The target is a metal-dependent transcriptional regulator from Candidatus Naiadarchaeales, possibly a single domain of it.

Target sequence: MRKSEIESREMYLKAIYNIQRYEHRNARPVDVSKYLEVSKASVSEMVKKMRKQKLLVYKQGTAIRLTKQGLIGARKVTHHYKVLEDFFKRVLKLSEERAAKEACDLEHFFADDTITRLKRLTDTYSK

Starting nanobody, numbered sequentially along the chain: QVQLQESGGGLVQPGGSLRLSCAASGTSSIRILLGWYRQAPGKERELVASILFDGRRKYAESVEGRFTISRDNVKNTLYLQMNSLKPEDTAMYYCRDILKDSWGQGTQVTVSS

Here is the predicted structure of the unmutated complex.
């Protein structure tokens, strides 16, 4: 799978997950379109792909629901974001705006082990 | 039901600064996508700036470099720092929870010559 396809899929998982978590409802395709700033057609195409990959359940006219596999993926990329953001803020002393932007840009490209090591460094350094 | 209340508007001279605030109540959850909009007399509401809960920001071309959107998730408050104000910035400013399509009542900003 190409890096661009992995990045795109993870962006959708994160969007759907965050909408569900913080809006306390399942995401609608229009919510994902607004969150990611992509066309409704692009959302429709990706949702079809992710449904075939068993990452989500969706019926036209209803809300999107992540499967167990989809939730695992969404939690992973969300964890990567949080570790990177915290490292940028606490270790590198970047502003909130820049830490968030760079964490969002980079969350897709680190191995889990690297993220674990960054978390340990951050936790040790700020004490 | 989400309730949004803007404050911080007022009368200011060209070149001056104002900081708008938007307090949100009626929910304990983090709001995903928040924005500031403005409406000048006789014109449509336009997006001025938006911010995603993870810090991604977007600005209208007319305000980029002069305005800064920010949020405090602990205080559940959205801010708009407006610098180098111009008469063209005169408008009613509204905050909006974009996903819920919820609007505040607005706060007037007037930049007088």
């Amino acid at each position: 799978m190409r890096k661009s396809e992995i990045e795109s899929r993870e962006m959708y998982l994160k969007a759907i997950y965050n909408i569900q978590r913080y809006e306390h409802r399942n995401a609608r395709p229009v919510d994902v379109s607004k969150y990611l700033e992509v066309s409704k057609a692009s959302v429709s195409e990706m949702v079809k792909k992710m449904r075939k990959q068993k990452l989500l359940v969706y019926k036209q006219g209803t809300a999107i629901r992540l499967t167990k596999q989809g939730l695992i993926g969404a939690r992973k990329v969300t964890h990567h974001y949080k570790v990177l953001e915290d490292f940028f803020k606490r270790v590198l002393k970047l502003s909130e705006e820049r830490a968030a932007k760079e964490a969002c840009d980079l969350e897709h490209f680190f191995a889990d082990d690297t993220i674990t090591r960054l978390k340990r460094l951050t936790d040790t350094y700020s004490k | 039901q989400v309730q949004l209340q803007e404050s911080g508007g007022g009368l200011v001279q060209p070149g001056g600064s104002l900081r708008l605030s938007c307090a949100a109540s009626g929910t304990s959850s983090i709001r995903i996508l928040l924005g500031w909009y403005r409406q000048a007399p006789g014109k449509e509401r336009e997006l001025v700036a938006s911010i995603l809960f993870d810090g991604r920001r977007k600005y209208a071309e007319s305000v980029e470099g002069r305005f800064t959107i920010s949020r405090d998730n602990v205080k559940n408050t959205l801010y708009l720092q407006m610098n180098s104000l111009k008469p063209e910035d005169t408008a009613m400013y509204y905050c909006r929870d974009i996903l819920k399509d919820s609007w505040g009542q607005g706060t007037q900003v007037t930049v007088s010559s």

Every structure and outcome here is a computed view of the interface, not a laboratory measurement.

The first candidate carried I32V in the nanobody's CDR1, and the calculation was indifferent to it. Isoleucine had rested against target Y22, E23 and Y35, whereas valine, one carbon shorter, reached only Y22. The extra reach seemed dispensable here, and the starting design remained the template, the best design so far.

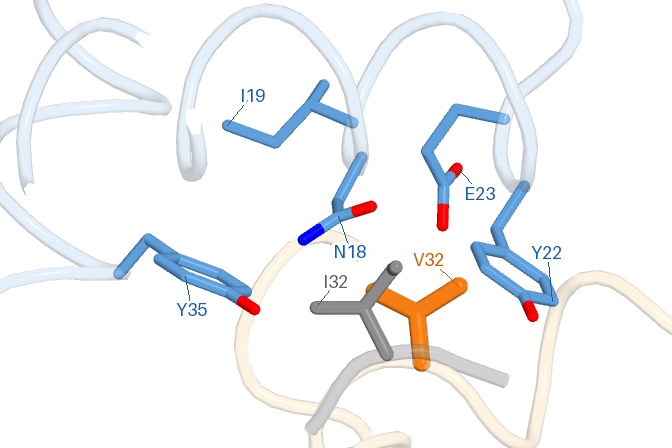
I32V beside target Y22, E23 and Y35, with the old side chain gray, the new one orange and target residues blue. These views use one predicted model apiece and draw its polar contacts as dashes; only those that persist from model to model count as bonds in the text.

D54N and R57A, made together in CDR2, were strongly disfavored by the calculation. Binder D54 had formed a salt bridge with target K14 and met target Y81 through packing and a backbone hydrogen bond, while binder R57 had paired with target E97. The candidate could not be placed reliably. Removing both charges may have loosened the loop's hold, but the effects of the two mutations could not be separated.

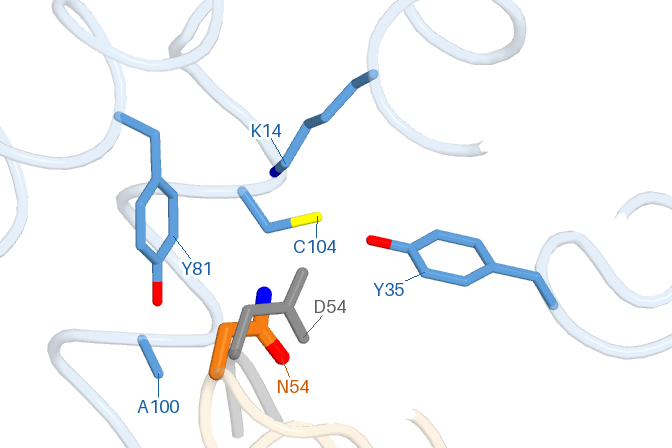
D54N, laid onto the template's pose, near target K14 and Y81.

With D54F alone, the modelled interaction got weaker. A bulky, uncharged ring replaced the carboxylate that had faced target K14, and no dependable binding geometry emerged. The site may have suited a polar, acidic group better than an aromatic one.

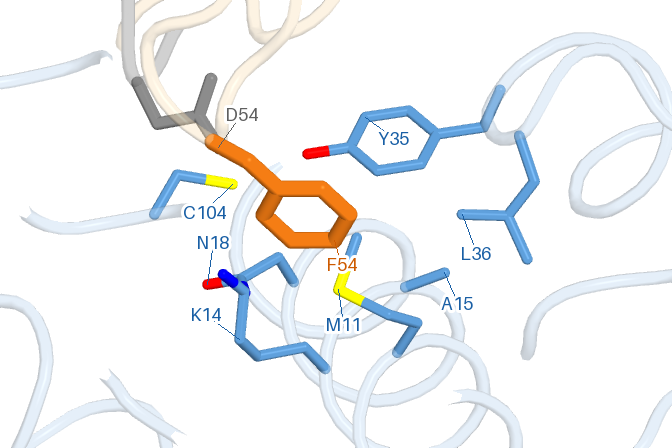
D54F among target M11, K14, N18 and Y35.

Combining I32L in CDR1 with R56Y in CDR2 left the prediction about level. Leucine kept target Y22 and Y35 and exchanged E23 for N18 and I19. Tyrosine lay against target C104, as arginine had, and binder Y59 gained contact with target E97. Neither mutation was kept.

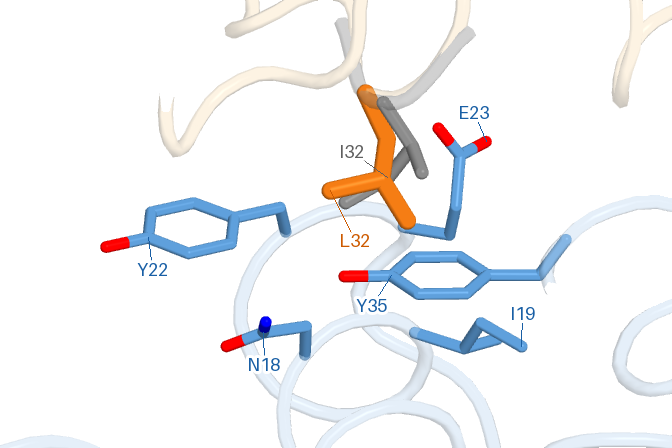
I32L near target N18, I19, Y22 and Y35.

The CDR2 pair R56K and K58T was computed to be unfavorable. Binder R56 had touched target C104 and binder K58 had lain against target E37, but the candidate's placement was uncertain. Losing a positive charge beside a glutamate was a plausible cost, although the change from arginine to lysine could also have mattered.

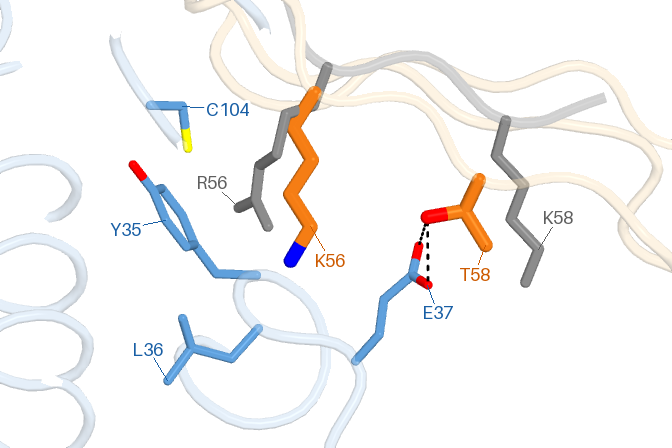
R56K and K58T near target E37 and C104.

I98T in CDR3 made little difference to the calculation. Isoleucine had packed against target K34, which the smaller, more polar threonine only grazed. The nanobody shifted, losing the contacts of its D54 with target K14 and Y81 and gaining others with target Y35, E37 and C104. These changes may have offset one another, and the template stood.

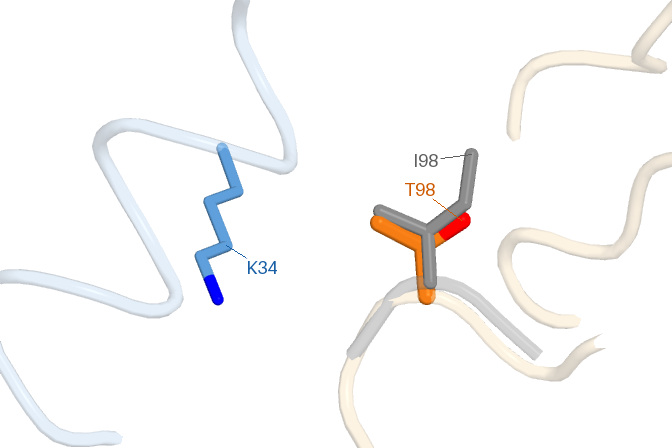
I98T beside target K34.

The calculation heavily disfavored L99A, at the next position in CDR3. Leucine had covered target D31 and K34, and with alanine there was no trustworthy model of the complex. Charged residues have nonpolar stems that can support packing, and a lone methyl group was probably too small to use them.

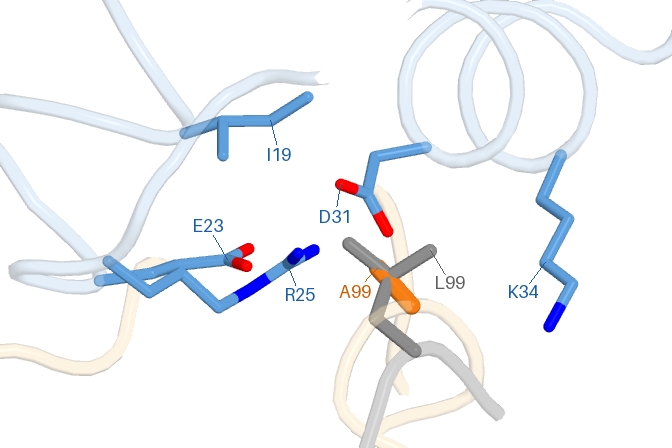
L99A near target D31 and K34.

S29T in CDR1, together with R57K in CDR2, was computed to be roughly neutral. Serine had hydrogen-bonded to the backbone of target Y22, while threonine leaned on target H24. Lysine preserved the salt bridge to target E97, suggesting that either basic residue could serve there. Binder D54 again lost target K14 and Y81 with no evident net penalty. The template was unchanged.

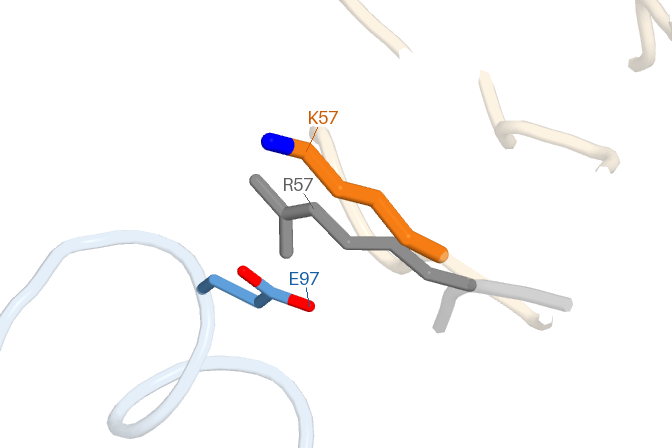
R57K beside target E97.

D54E in CDR2 was favored by the calculation and became the new template. Glutamate kept the charge and added a methylene group. It retained the packing and backbone hydrogen bond with target Y81, but the salt bridge to target K14 was absent from this model, so the contacts did not explain the gain.

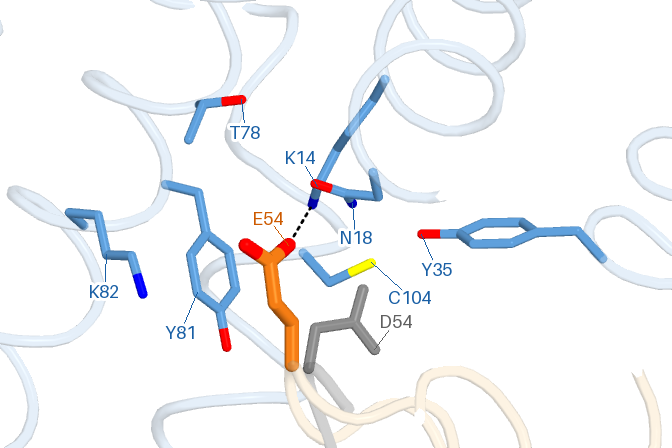
D54E near target K14 and Y81.

When I32V was tried on this template, the modelled interaction got weaker. In CDR1, isoleucine now spanned target I19, Y22, E23 and Y35, whereas valine merely brushed E23. The shortening that had been tolerated earlier apparently gave up more packing in this background, and isoleucine stayed.

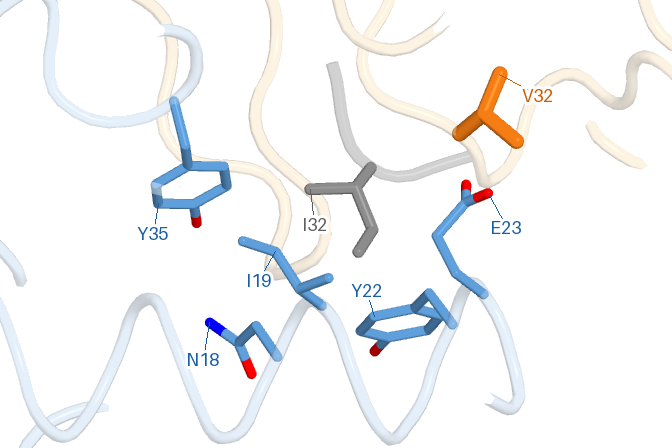
I32V near target I19, Y22, E23 and Y35.

L99W in CDR3 was computed to be highly unfavorable. Where leucine had fitted against target D31 and K34, tryptophan left the complex without a well-defined arrangement. Taken with the alanine result, this suggested a site with limits on size in both directions.

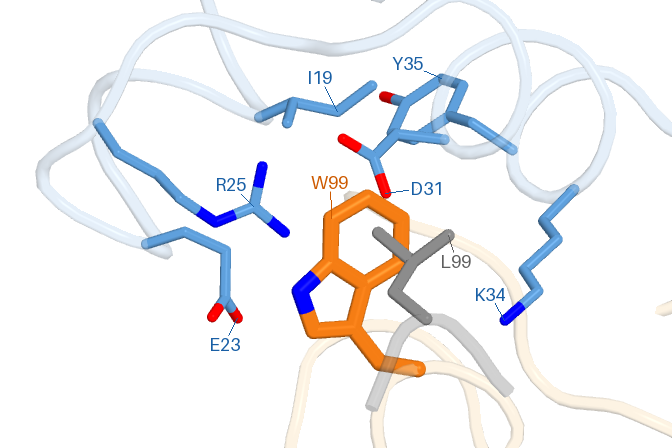
L99W near target E23, D31 and K34.

L99I strengthened the modelled interaction and was carried forward. Isoleucine has the volume of leucine but branches closer to the backbone, and it packed against target E23 in place of D31 and K34. Elsewhere, binder K58 lost touch with target E37. A medium aliphatic side chain seemed to suit the position, with shape perhaps deciding between the isomers.

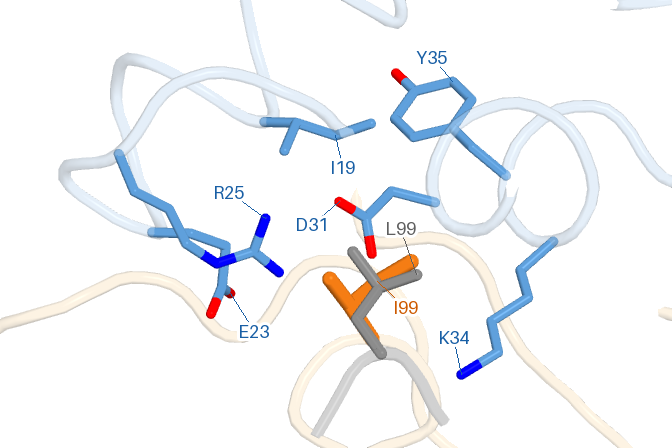
L99I near target E23, D31 and K34.

The CDR1 mutations S29A and L33R were together strongly disfavored. In the template, binder S29 hydrogen-bonded to target H24 and binder L33 lay at the fringe of target K34 and Y35. The candidate had no reliable placement. It both removed a hydroxyl and brought a positive charge near a lysine, and either could have contributed.

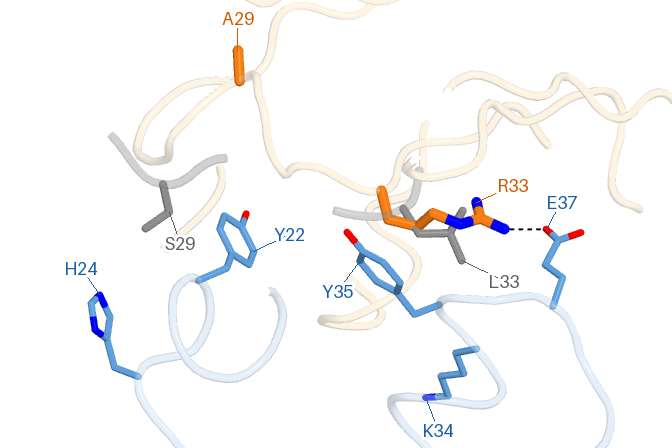
S29A and L33R near target H24, K34 and Y35.

I32V in CDR1, this time with G55Y in CDR2, was computed to be favorable, and the pair entered the template. Valine contacted target Y22, E23 and Y35, where isoleucine had contacted I19, Y22 and Y35. Glycine had scarcely reached target A100, but tyrosine spread across target Y81, A100 and C104, a helical surface well suited to a flat ring. Binder E54 lost its packing on Y81 and a salt bridge to target K14 seen in the preceding template's model. Meanwhile, binder K58 paired with target E37, L33 met target K34, and I99 met target D31. The tyrosine's new packing was an appealing explanation, but G55Y was never tested alone.

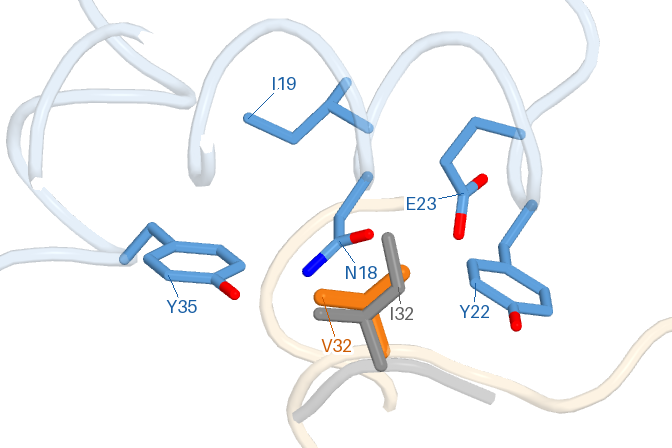
I32V near target Y22, E23 and Y35.

R56Y by itself made the modelled interaction much weaker. In the current template, this CDR2 arginine formed a salt bridge with target E37 and hydrogen-bonded to the backbone of target Y35. Tyrosine could not supply the charge, and no convincing complex was found. The earlier tolerance of R56Y alongside I32L may have reflected arginine's different role then, when it simply packed against target C104.

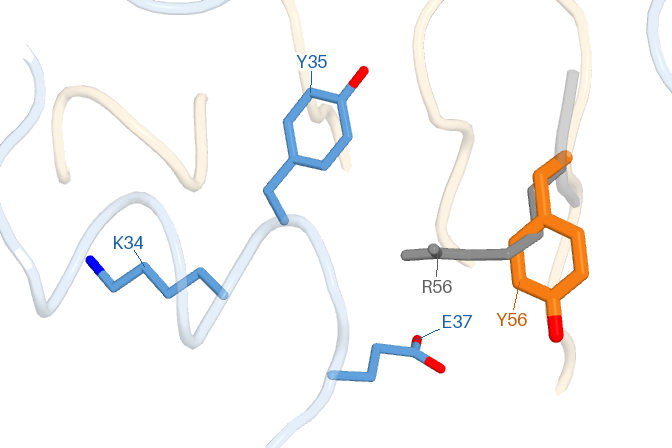
R56Y, laid onto the template's pose, near target Y35 and E37.

Pairing R56Y with L33R in CDR1 was also sharply disfavored. Binder R33 left the leucine's contact with target K34 and took over the bonds to target E37 and the Y35 backbone, while binder Y56 moved to target M11 and C104. The nanobody shifted, and its I30, V32 and F53 lost target Y22, E23 and N18, respectively. Supplying the same polar bonds from another loop did not restore the original fit.

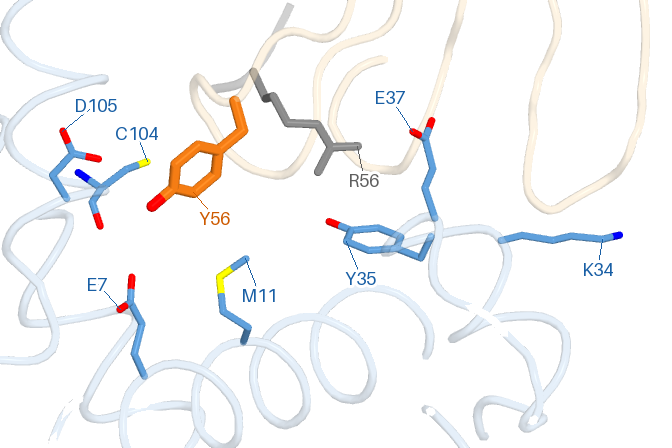
R56Y with target M11, Y35, E37 and C104.

S29V in CDR1, combined with R56Y, was computed to be very unfavorable. Serine had been only lightly in touch with target Y22 and H24, and arginine's bonds to target Y35 and E37 were again at stake. The resulting geometry was uncertain. Since R56Y alone carried a large penalty, this candidate revealed little about valine.

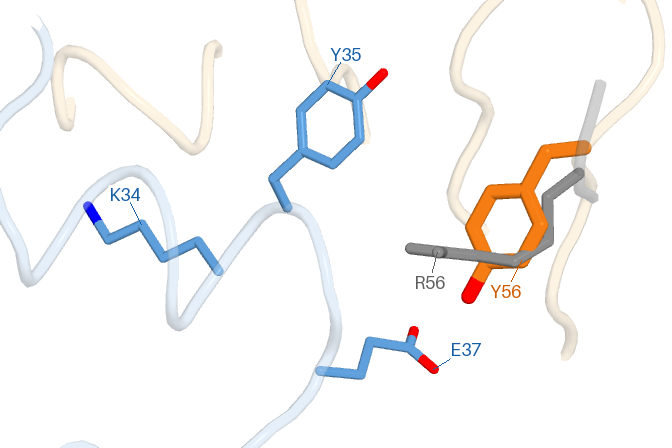
R56Y, laid onto the template's pose, beside target K34, Y35 and E37.

With R31P and L33R in CDR1, the modelled interaction weakened greatly. Binder R31 had had no steady partner, and proline only skimmed target E23. Binder R33 bonded to target E37 and the backbone of K34 and Y35, while binder R56 lost its hold on E37 and Y35. The two arginines appeared to compete for one site.

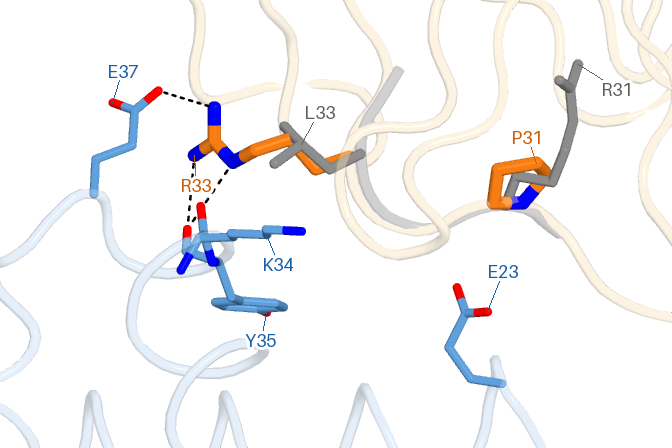
R31P and L33R near target E23, K34, Y35 and E37.

L33R alone was strongly disfavored by the calculation. Instead of packing against target K34, the CDR1 arginine again claimed target E37 and the Y35 backbone. Binder R56 was displaced toward target C104, the nanobody shifted, and binder I30 lost target Y22. This mutation was therefore sufficient for a large penalty, probably because its new salt bridge disrupted an existing arrangement.

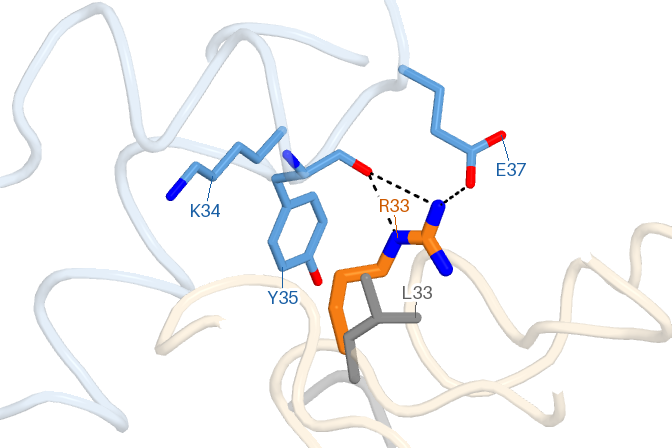
L33R beside target K34, Y35 and E37.

The best design overall carried I32V, D54E, G55Y and L99I. It was computed to be far more favorable than the start, with a confidently predicted interface.

Final nanobody: QVQLQESGGGLVQPGGSLRLSCAASGTSSIRVLLGWYRQAPGKERELVASILFEYRRKYAESVEGRFTISRDNVKNTLYLQMNSLKPEDTAMYYCRDIIKDSWGQGTQVTVSS

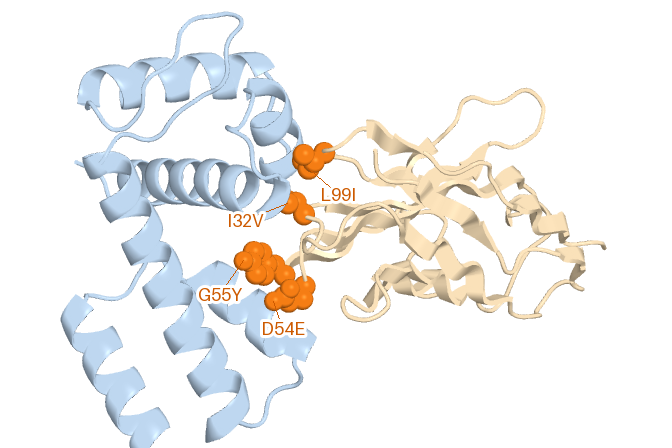
The final complex, with the target pale blue, the nanobody pale orange and side chains that differ from the start as orange spheres.

Against this target, the predictions favored hydrophobic packing on the helices, flanked by complementary charges. Binder I30, V32, L52 and F53 covered target Y22 and Y35, although the merit of valine at 32 depended on its background. Binder L33 and I98 lay against target K34, and Y55, introduced along with V32, covered target Y81, A100 and C104. Binder position 99 called for a medium aliphatic residue near target E23 and D31, preferably isoleucine. Glutamate was preferred at binder position 54, though it had no steady contact in the final model.

Basic binder residues met the target's glutamates: R56 and K58 at E37, R57 at E97, and K100 at E23. The predictions argued against alanine or tryptophan at binder position 99, phenylalanine at 54, arginine at 33, and tyrosine at 56 once R56 had engaged target E37.